# Designing a minibinder against the tyrosine-and-arginine helix of PTPMT1

The most distinctive residue of this site is a tyrosine near the end of a long target helix, with greasy residues before it and arginines after it. A binder here has to satisfy both characters at once. The target is phosphatidylglycerophosphatase and protein-tyrosine phosphatase 1 (PTPMT1), a mitochondrial enzyme of cardiolipin synthesis. The structures are models, and every verdict on binding comes from a computed score of the modelled interface; nothing was measured.

Target sequence: MAATALLEAGLARVLFYPTLLYTLFRGKVPGRAHRDWYHRIDPTVLLGALPLRSLTRQLVQDENVRGVITMNEEYETRFLCNSSQEWKRLGVEQLRLSTVDMTGIPTLDNLQKGVQFALKYQSLGQCVYVHCKAGRSRSATMVAAYLIQVHKWSPEEAVRAIAKIRSYIHIRPGQLDVLKEFHKQITARATKDGTFVISKT

Starting minibinder, 76 residues: QPLRHSDEEVLRAFDRYERILDRHGPEEAYRYLLRFFGGSPRGIERYFYRFFRRNPTPETREIERAFRRYFRRARQ

The predicted pose of the binder on its target:
Amino acid sequence: MAATALLEAGLARVLFYPTLLYTLFRGKVPGRAHRDWYHRIDPTVLLGALPLRSLTRQLVQDENVRGVITMNEEYETRFLCNSSQEWKRLGVEQLRLSTVDMTGIPTLDNLQKGVQFALKYQSLGQCVYVHCKAGRSRSATMVAAYLIQVHKWSPEEAVRAIAKIRSYIHIRPGQLDVLKEFHKQITARATKDGTFVISKT
Amino acid sequence: QPLRHSDEEVLRAFDRYERILDRHGPEEAYRYLLRFFGGSPRGIERYFYRFFRRNPTPETREIERAFRRYFRRARQ
């Protein structure tokens, strides 16, 4: 691992609890615009911050969540969230797509895995909770990829659609770049399939 | 004695932290927060322990317990 990447991972760990507490605190400040812990983005997908154990009943029973996409590294969830086994006992499947906090960018492969996971639950009429620490960057990127796939939206359209509902999301430049790559991949696949078949005669 | 910073000042500090992170990277962003909280990680810790005492909810108690376990481990 390069020295810069090791330094960034160490800083993310040091700042995890201060920035988590900021997220909790910011949502409770009187006189500022309220920030809900999570939002429903469409009939299938919810986007939010860490699913603290106290939130479990609401997600499973009230929101019909049966899948969870966890963008966090293990240390972020270890003491605060249901383990994969605990989720499984509740009838919930967890997909972990670990991404370094602060500067981390989901890989194209992880975006594709998350989209396939969400589409499975869409087909079942069940819901997926997509989260990171604050529900603003890593997880918003994942939800945007899902919307690009489902609606054939541009990355910018997908991000705008999420922001209409959860206005304080924060898509970083590198995250937007991977969404552009994801969109290109989908578009190129569709164009080649149609072009190759039609143009032969 | 209250710490140097009102809650509004802390909120603005984290807003600026995010801008520094985006433009200059995590090391400069971390150094900014350290300066804001008095030059050491202890300043960050002291502010948030005071925050927990002022805001005793099931959520903040759960996070406080995890924070104490995690912070102690990081010092070892």

The tyrosine is the target's Tyr22. Pro18 and Leu21 lie on its greasy side, and Arg26 and Arg32 lie beyond it. Loops add Arg35, Asp101, Met102, Arg136 and His170. The binder is a bundle of four helices. Each variant below is compared with the best design so far.

## Leucine 11 to glutamate, phenylalanine 14 to tyrosine

Both substitutions were on the binder's first helix. Leu11 lay against the target's Tyr22, Phe25, Arg26, Val29 and Arg32, while Phe14 covered Pro18, Thr19 and Tyr22. Predicted binding was reduced, so the starting design stood. Glu11 formed salt bridges with Arg26 and Arg32 but lost its greasy neighbors, and Tyr14 gained a hydrogen bond to the backbone of Pro18. Perhaps the new charge pairs did not repay the lost nonpolar contact, though the two changes cannot be separated.

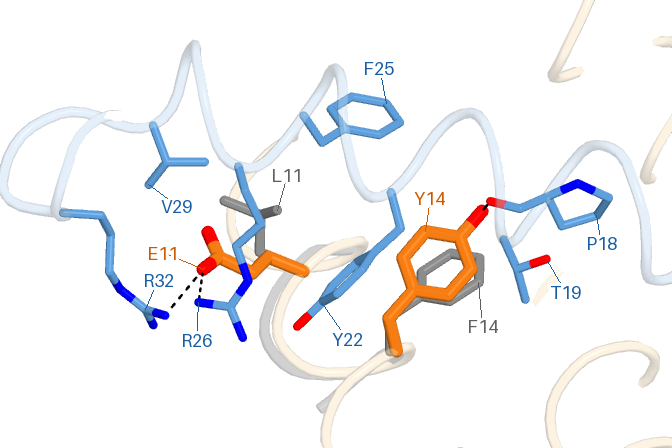
Leucine 11 to glutamate and phenylalanine 14 to tyrosine, old side chains gray, new ones orange, with target residues including Tyr22, Arg26 and Arg32 in blue. Only one of the repeated predictions is pictured each time, with dashes for its possible hydrogen bonds; only those that persist from model to model count as bonds in the text.

## Glutamate 8 to arginine, glutamate 18 to alanine

These first-helix glutamates each held a salt bridge in the starting design, Glu8 with the target's Arg32 and Glu18 with its Arg136. The variant was expected to reduce affinity, and it was not kept. Neither new residue had a steady contact with the target. Arginine brings positive charge toward an arginine and alanine has no charge to offer, so losing the two charge pairs is the likely cause.

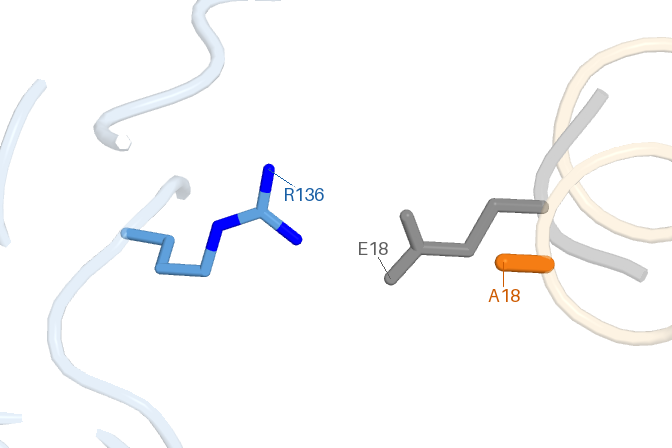
Glutamate 18 to alanine, with the target's Arg136.

## Tyrosine 30 to glutamine

Tyr30, on the binder's second helix, rested on the target's Leu11, Val14 and Leu15. This was the only substitution. Predicted binding was improved by a large margin, and glutamine 30 was carried forward. Gln30 touched Leu11, Ala12 and Leu15. Elsewhere, the binder's Glu18 added a salt bridge with Arg35, while Asp22 lost a hydrogen bond to His170. The contacts at position 30 alone do not explain so large a gain.

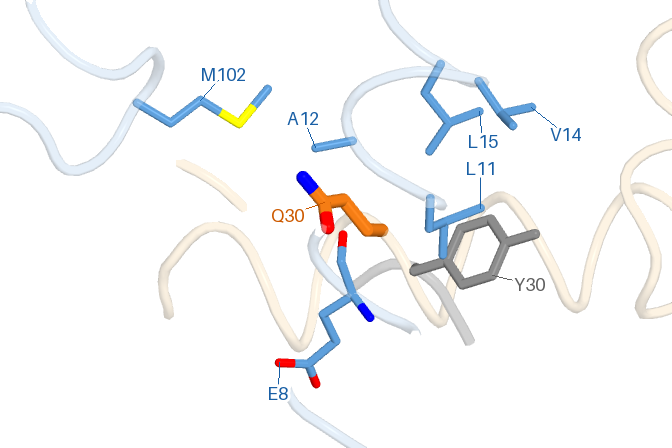
Tyrosine 30 to glutamine, with target residues including Leu11, Ala12, Val14 and Leu15.

## Phenylalanine 14 to tryptophan, arginine 73 to histidine

Phe14 still sat on the target's Pro18, Thr19 and Tyr22. Arg73, on the fourth helix, was close to the target's Arg78, a pairing of like charges. Predicted binding was strongly reduced, and both substitutions were dropped. Trp14 kept all three contacts, but the binder's Asp15 and Glu18 no longer packed against Tyr22. The bulkier ring may have crowded its neighbors, though the histidine could also have contributed.

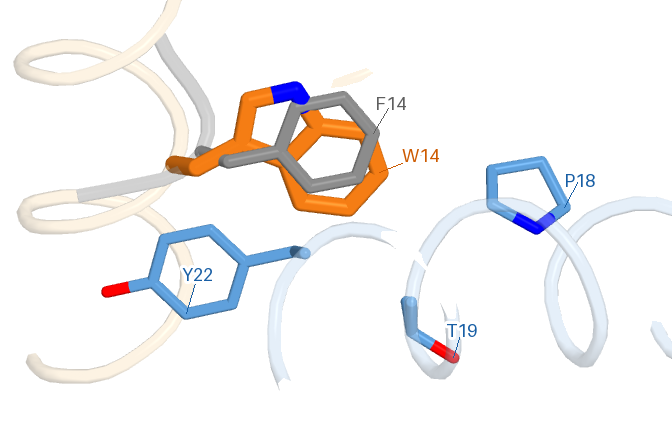
Phenylalanine 14 to tryptophan, with the target's Pro18, Thr19 and Tyr22.

## Glutamate 27 to proline, arginine 73 to tryptophan

Glu27, on the second helix, lay against the target's Glu8 despite their like charges, and Arg73 was again near Arg78. Predicted binding was essentially unchanged, and the best design so far was retained. Pro27 moved to Met102, while Trp73 lay on Arg78 and Phe79. Two like-charge pairings had gone and new contacts had formed, yet with no net benefit, which the contacts do not explain.

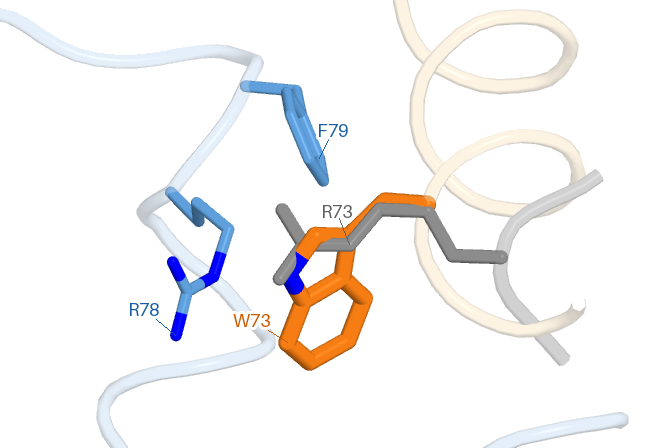
Arginine 73 to tryptophan, with the target's Arg78 and Phe79.

## Phenylalanine 14 to methionine, leucine 34 to phenylalanine

Phe14 covered Pro18, Thr19 and Tyr22 of the target, and Leu34, on the second helix, touched its Leu11. The pair was expected to enhance affinity, and both substitutions were carried forward. Met14 kept Pro18 and Tyr22 but let go of Thr19. Phe34 held Leu11 and added Val14, and the side chain of Gln30 now hydrogen-bonded to the backbone of Ala12. The larger ring at 34 probably helped cover the greasy helix, but the gain belongs to the pair.

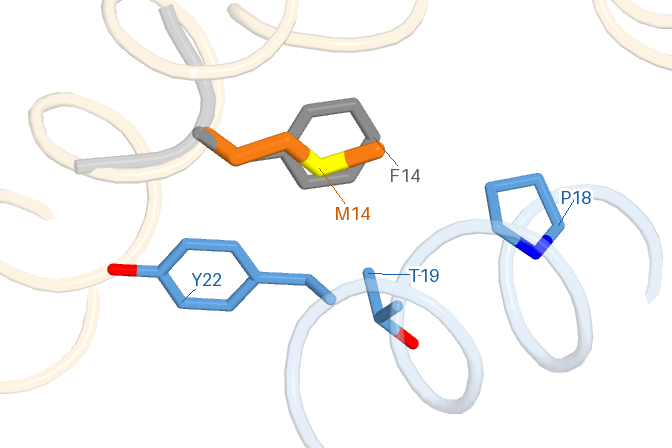
Phenylalanine 14 to methionine, with the target's Pro18, Thr19 and Tyr22.

## Aspartate 22 to glutamate

Asp22, near the end of the first helix, made a salt bridge with the target's Arg136 and packed against His170, to which its backbone also hydrogen-bonded. This substitution was made alone. It sharply reduced predicted binding, so aspartate stayed. Glu22 kept only a marginal contact with His170 and lost the salt bridge. Since the charge is the same, the longer side chain is the likely problem.

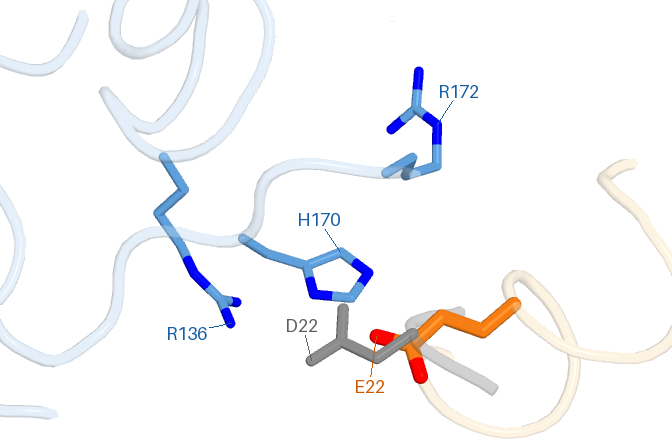
Aspartate 22 to glutamate, with the target's Arg136, His170 and Arg172.

## Tyrosine 17 to valine, glutamine 30 to phenylalanine

Tyr17, on the first helix, touched the target's Thr19. Gln30 lay on Leu11, Ala12, Leu15 and Met102 and hydrogen-bonded to the backbone of Ala12. Affinity was expected to fall, and neither substitution was kept. Val17 was too short to keep a steady contact. Phe30 packed on Leu11, Val14 and Leu15 but could not replace the hydrogen bond. Either loss may have mattered.

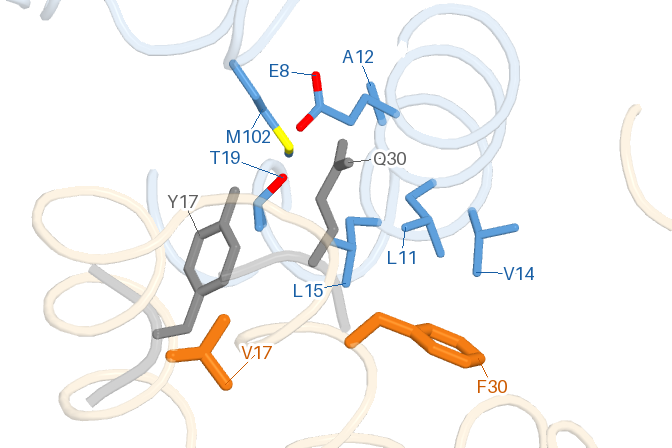
Tyrosine 17 to valine and glutamine 30 to phenylalanine, with target residues including Leu11, Ala12, Leu15 and Thr19.

## Glutamine 30 to tyrosine, tyrosine 70 to phenylalanine

Gln30 had the same contacts as before. Tyr70, on the fourth helix, packed on the target's Arg13, Val14 and Tyr17. Predicted binding was improved, and both substitutions were carried forward. Tyr30 kept all of glutamine's packing and gained hydrogen bonds to Asp101 and Lys133, while Phe70 touched the same three residues as Tyr70. The new polar contacts are a plausible reason. The original Tyr30 had not made them, so the value of tyrosine here seems to depend on its surroundings.

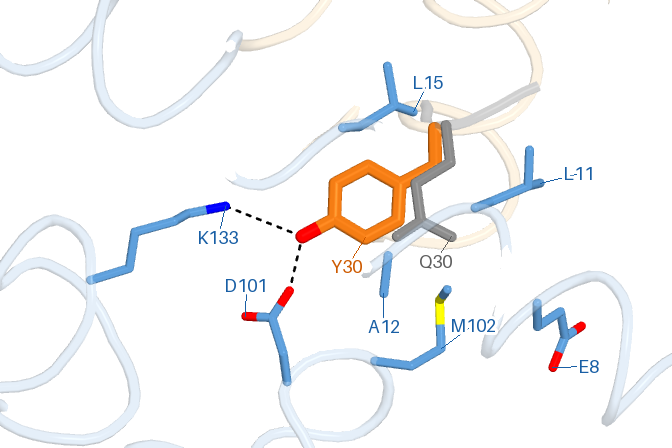
Glutamine 30 to tyrosine, with target residues including Leu15, Asp101, Met102 and Lys133.

## Leucine 33 to asparagine, phenylalanine 52 to tyrosine

Leu33, on the second helix, packed on the target's Leu15, and Phe52, on the third, on its Leu21. The variant had reduced predicted binding and was set aside. Asn33 still reached Leu15, but Tyr52 had only a marginal hold on Leu21, and Tyr30 lost its hydrogen bond to Lys133. Adding polar groups beside leucines probably cost something, though which change mattered more is unclear.

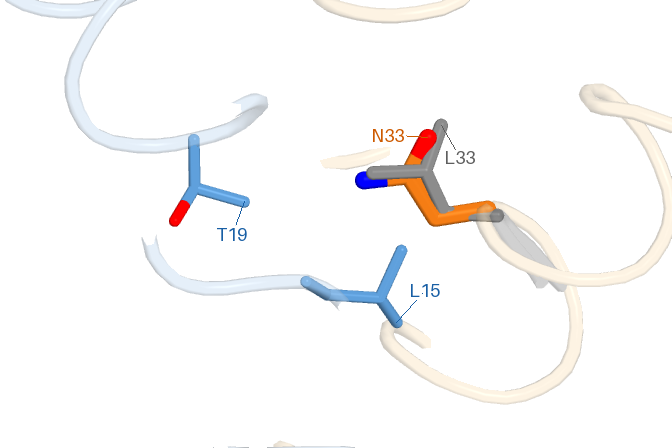
Leucine 33 to asparagine, with the target's Leu15 and Thr19.

## Methionine 14 to glutamate

Met14 packed on the target's Pro18 and Tyr22, and it was the only residue changed. Predicted binding dropped heavily, so methionine remained. Glu14 had no steady contact with the target, and the binder's Glu18 and Asp22 lost their packing on Arg136 and His170. A charged side chain is a poor substitute for a greasy one beside a proline and an aromatic ring, which likely accounts for the loss.

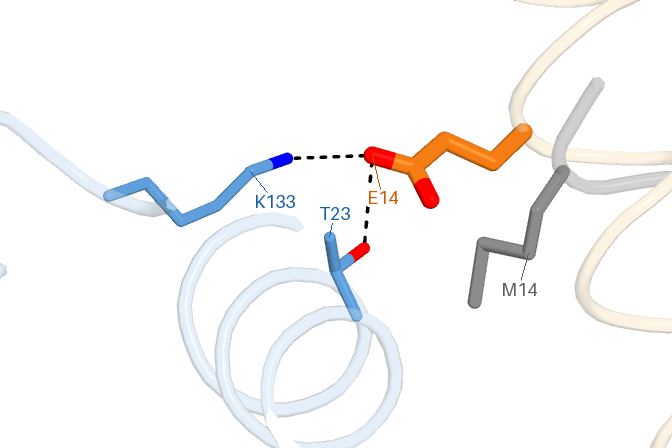
Methionine 14 to glutamate, the old binder laid onto the new pose, with the target's Thr23 and Lys133.

## Methionine 14 to valine, proline 26 to phenylalanine

Met14 was again on Pro18 and Tyr22, while Pro26, at the second helix, touched the target's Met102 and Arg172. The pair was expected to reduce affinity severely, and it was rejected. Val14 kept Tyr22 but lost Pro18, and Phe26 kept Met102 but lost Arg172. Asp22 also lost its salt bridge with Arg136. Valine's shorter side chain may reach less far, but the phenylalanine could be equally to blame.

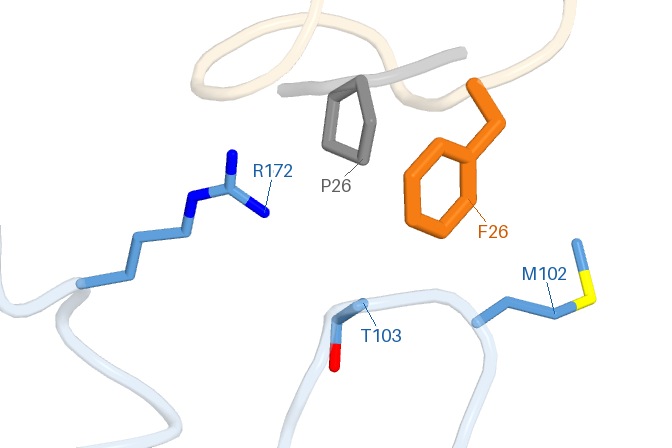
Proline 26 to phenylalanine, with the target's Met102, Thr103 and Arg172.

## Glutamate 18 to tyrosine, proline 41 to leucine

Glu18 now formed salt bridges with the target's Arg35 and Arg136 and packed on Tyr22 and Arg136. Pro41, on the third helix, made only slight contact with Val14. Predicted binding was much reduced, and the best design so far was unchanged. Leu41 packed properly on Val14, but Tyr18 made only marginal contacts, and Asp22 lost its salt bridge with Arg136. Removing a negative charge from between two arginines is the probable cause.

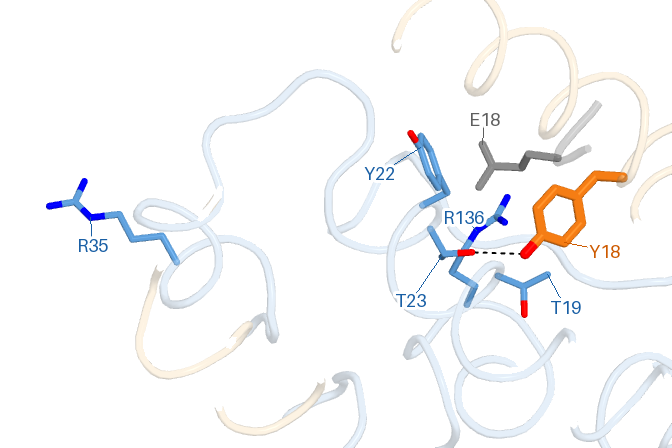
Glutamate 18 to tyrosine, with target residues including Tyr22, Arg35 and Arg136.

## Glutamate 18 to phenylalanine, glutamate 62 to leucine

Glu18 had the same salt bridges as before. Glu62, on the fourth helix, hydrogen-bonded to Ser54 and to the backbone of Arg53 and Ser54 in the target. A large loss of affinity was predicted, and neither substitution was kept. Phe18 held on to Tyr22 only, and Leu62 packed on Leu52 and Arg53. Both new residues traded polar or charged contacts for greasy ones, a likely but shared cause.

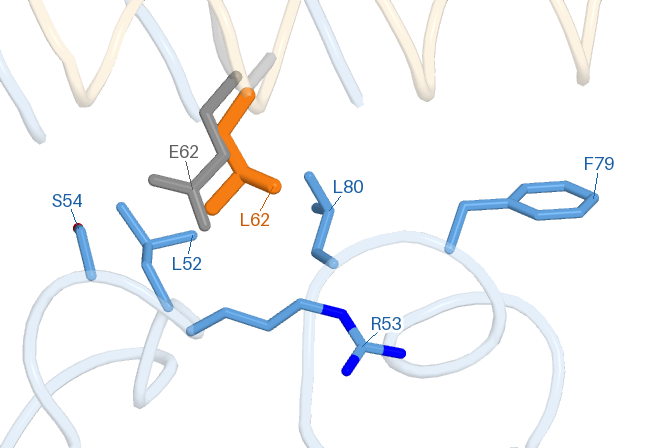
Glutamate 62 to leucine, with target residues including Leu52, Arg53 and Ser54.

## Glutamate 27 to leucine, leucine 33 to aspartate

Glu27 lay against the target's like-charged Glu8, and Leu33 on its Leu15. Predicted binding was greatly reduced, so both original residues stayed. Leu27 packed on the target's Leu11, and Asp33 hydrogen-bonded to Tyr22, but the whole binder had shifted, and its own Leu11 lost Tyr22, Val29 and Arg32. A charge placed among greasy residues may have driven the shift, though the leucine cannot be ruled out.

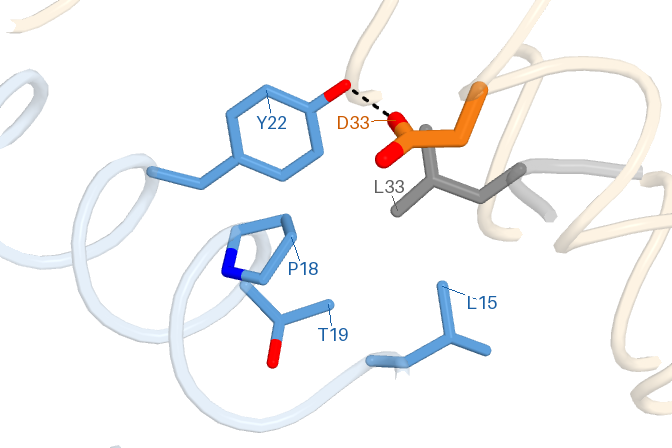
Leucine 33 to aspartate, with the target's Leu15, Pro18, Thr19 and Tyr22.

## Aspartate 22 to tryptophan, glutamate 62 to lysine

Asp22 had its salt bridge with Arg136 and its contacts with His170, and Glu62 its hydrogen bonds around Ser54. The variant was expected to reduce affinity greatly and went no further. Trp22 still packed on His170 but had no charge for Arg136, and Lys62 made only a marginal contact with Leu80. Losing negative charge at both places probably hurt, in proportions that remain unknown.

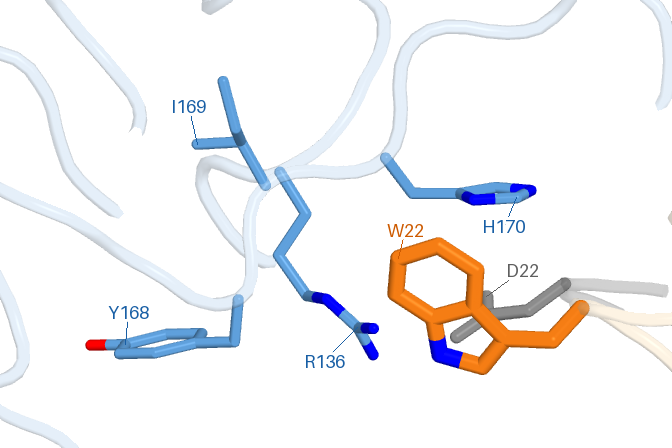
Aspartate 22 to tryptophan, with target residues including Arg136 and His170.

## Glutamate 18 to glutamine, isoleucine 44 to leucine

Glu18 bridged Arg35 and Arg136, and Ile44, on the third helix, packed on the target's Val14. Predicted binding was reduced, and the best design so far kept its place. Gln18 stayed on Tyr22 but lost both salt bridges, while Leu44 exchanged Val14 for Leu15 and Pro18. Glutamine is close to glutamate in size but uncharged, so the missing charge is the likelier reason.

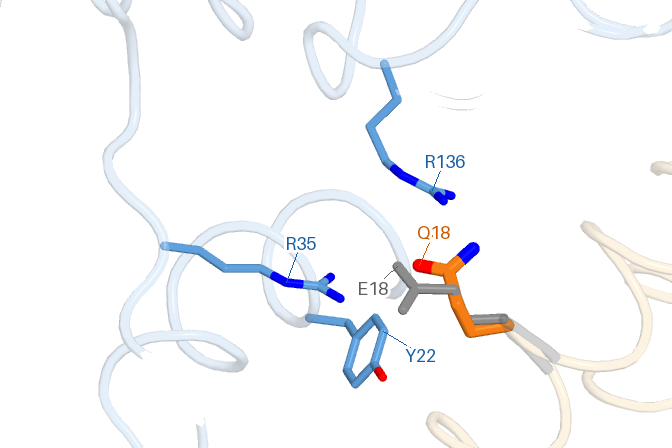
Glutamate 18 to glutamine, with the target's Tyr22, Arg35 and Arg136.

## The best design overall

The best design is the one that joined tyrosine 30 and phenylalanine 70 to methionine 14 and phenylalanine 34. Its predicted binding is far better than the start's. Position 30 has returned to its original tyrosine, so only positions 14, 34 and 70 differ from the starting sequence.

Best design: QPLRHSDEEVLRAMDRYERILDRHGPEEAYRYLFRFFGGSPRGIERYFYRFFRRNPTPETREIERAFRRFFRRARQ

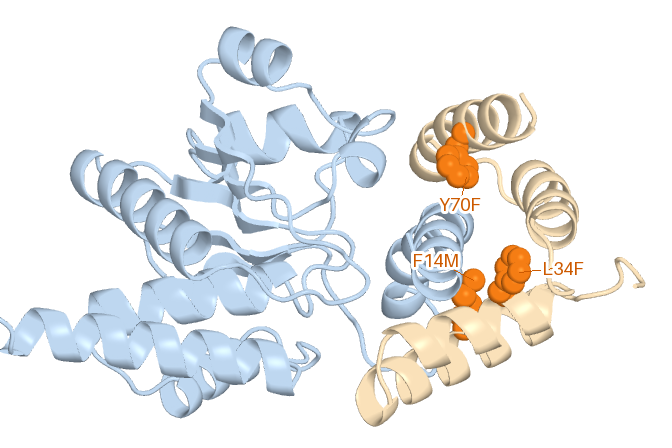
The whole final complex, target pale blue and binder pale orange, with the side chains that differ from the start as orange spheres.

## What this target wants from a binder

The predictions favor a binder that is greasy against the target helix and negatively charged where the arginines gather. The clearest charge lesson is position 22, where aspartate pairs with Arg136: glutamate, tested alone, was much worse, so length matters as well as charge. Position 18 favors glutamate, facing Arg35 and Arg136. Alanine, tyrosine, phenylalanine and glutamine all lost there, though each came with a second substitution.

Position 14 wants an uncharged, flexible side chain against Pro18 and Tyr22. Methionine served best, and glutamate failed on its own. Tyrosine, tryptophan and valine also lost, but in company. Position 11 appears to want leucine, and position 33 leucine over asparagine or aspartate, again from paired changes. Phenylalanine at 34 and 70 arrived with gains that cannot be assigned to either alone.

Position 30 depends on context. Glutamine beat tyrosine in the starting design, yet tyrosine was favored later, when it reached Asp101 and Lys133. A residue rejected once may merit another test after its neighbors change.

What to avoid is charge on the greasy face, loss of negative charge near Arg136 and, more tentatively, replacement of Glu62 beside Ser54. New contacts alone are a weak guide, since several variants gained some and were still predicted to bind less well.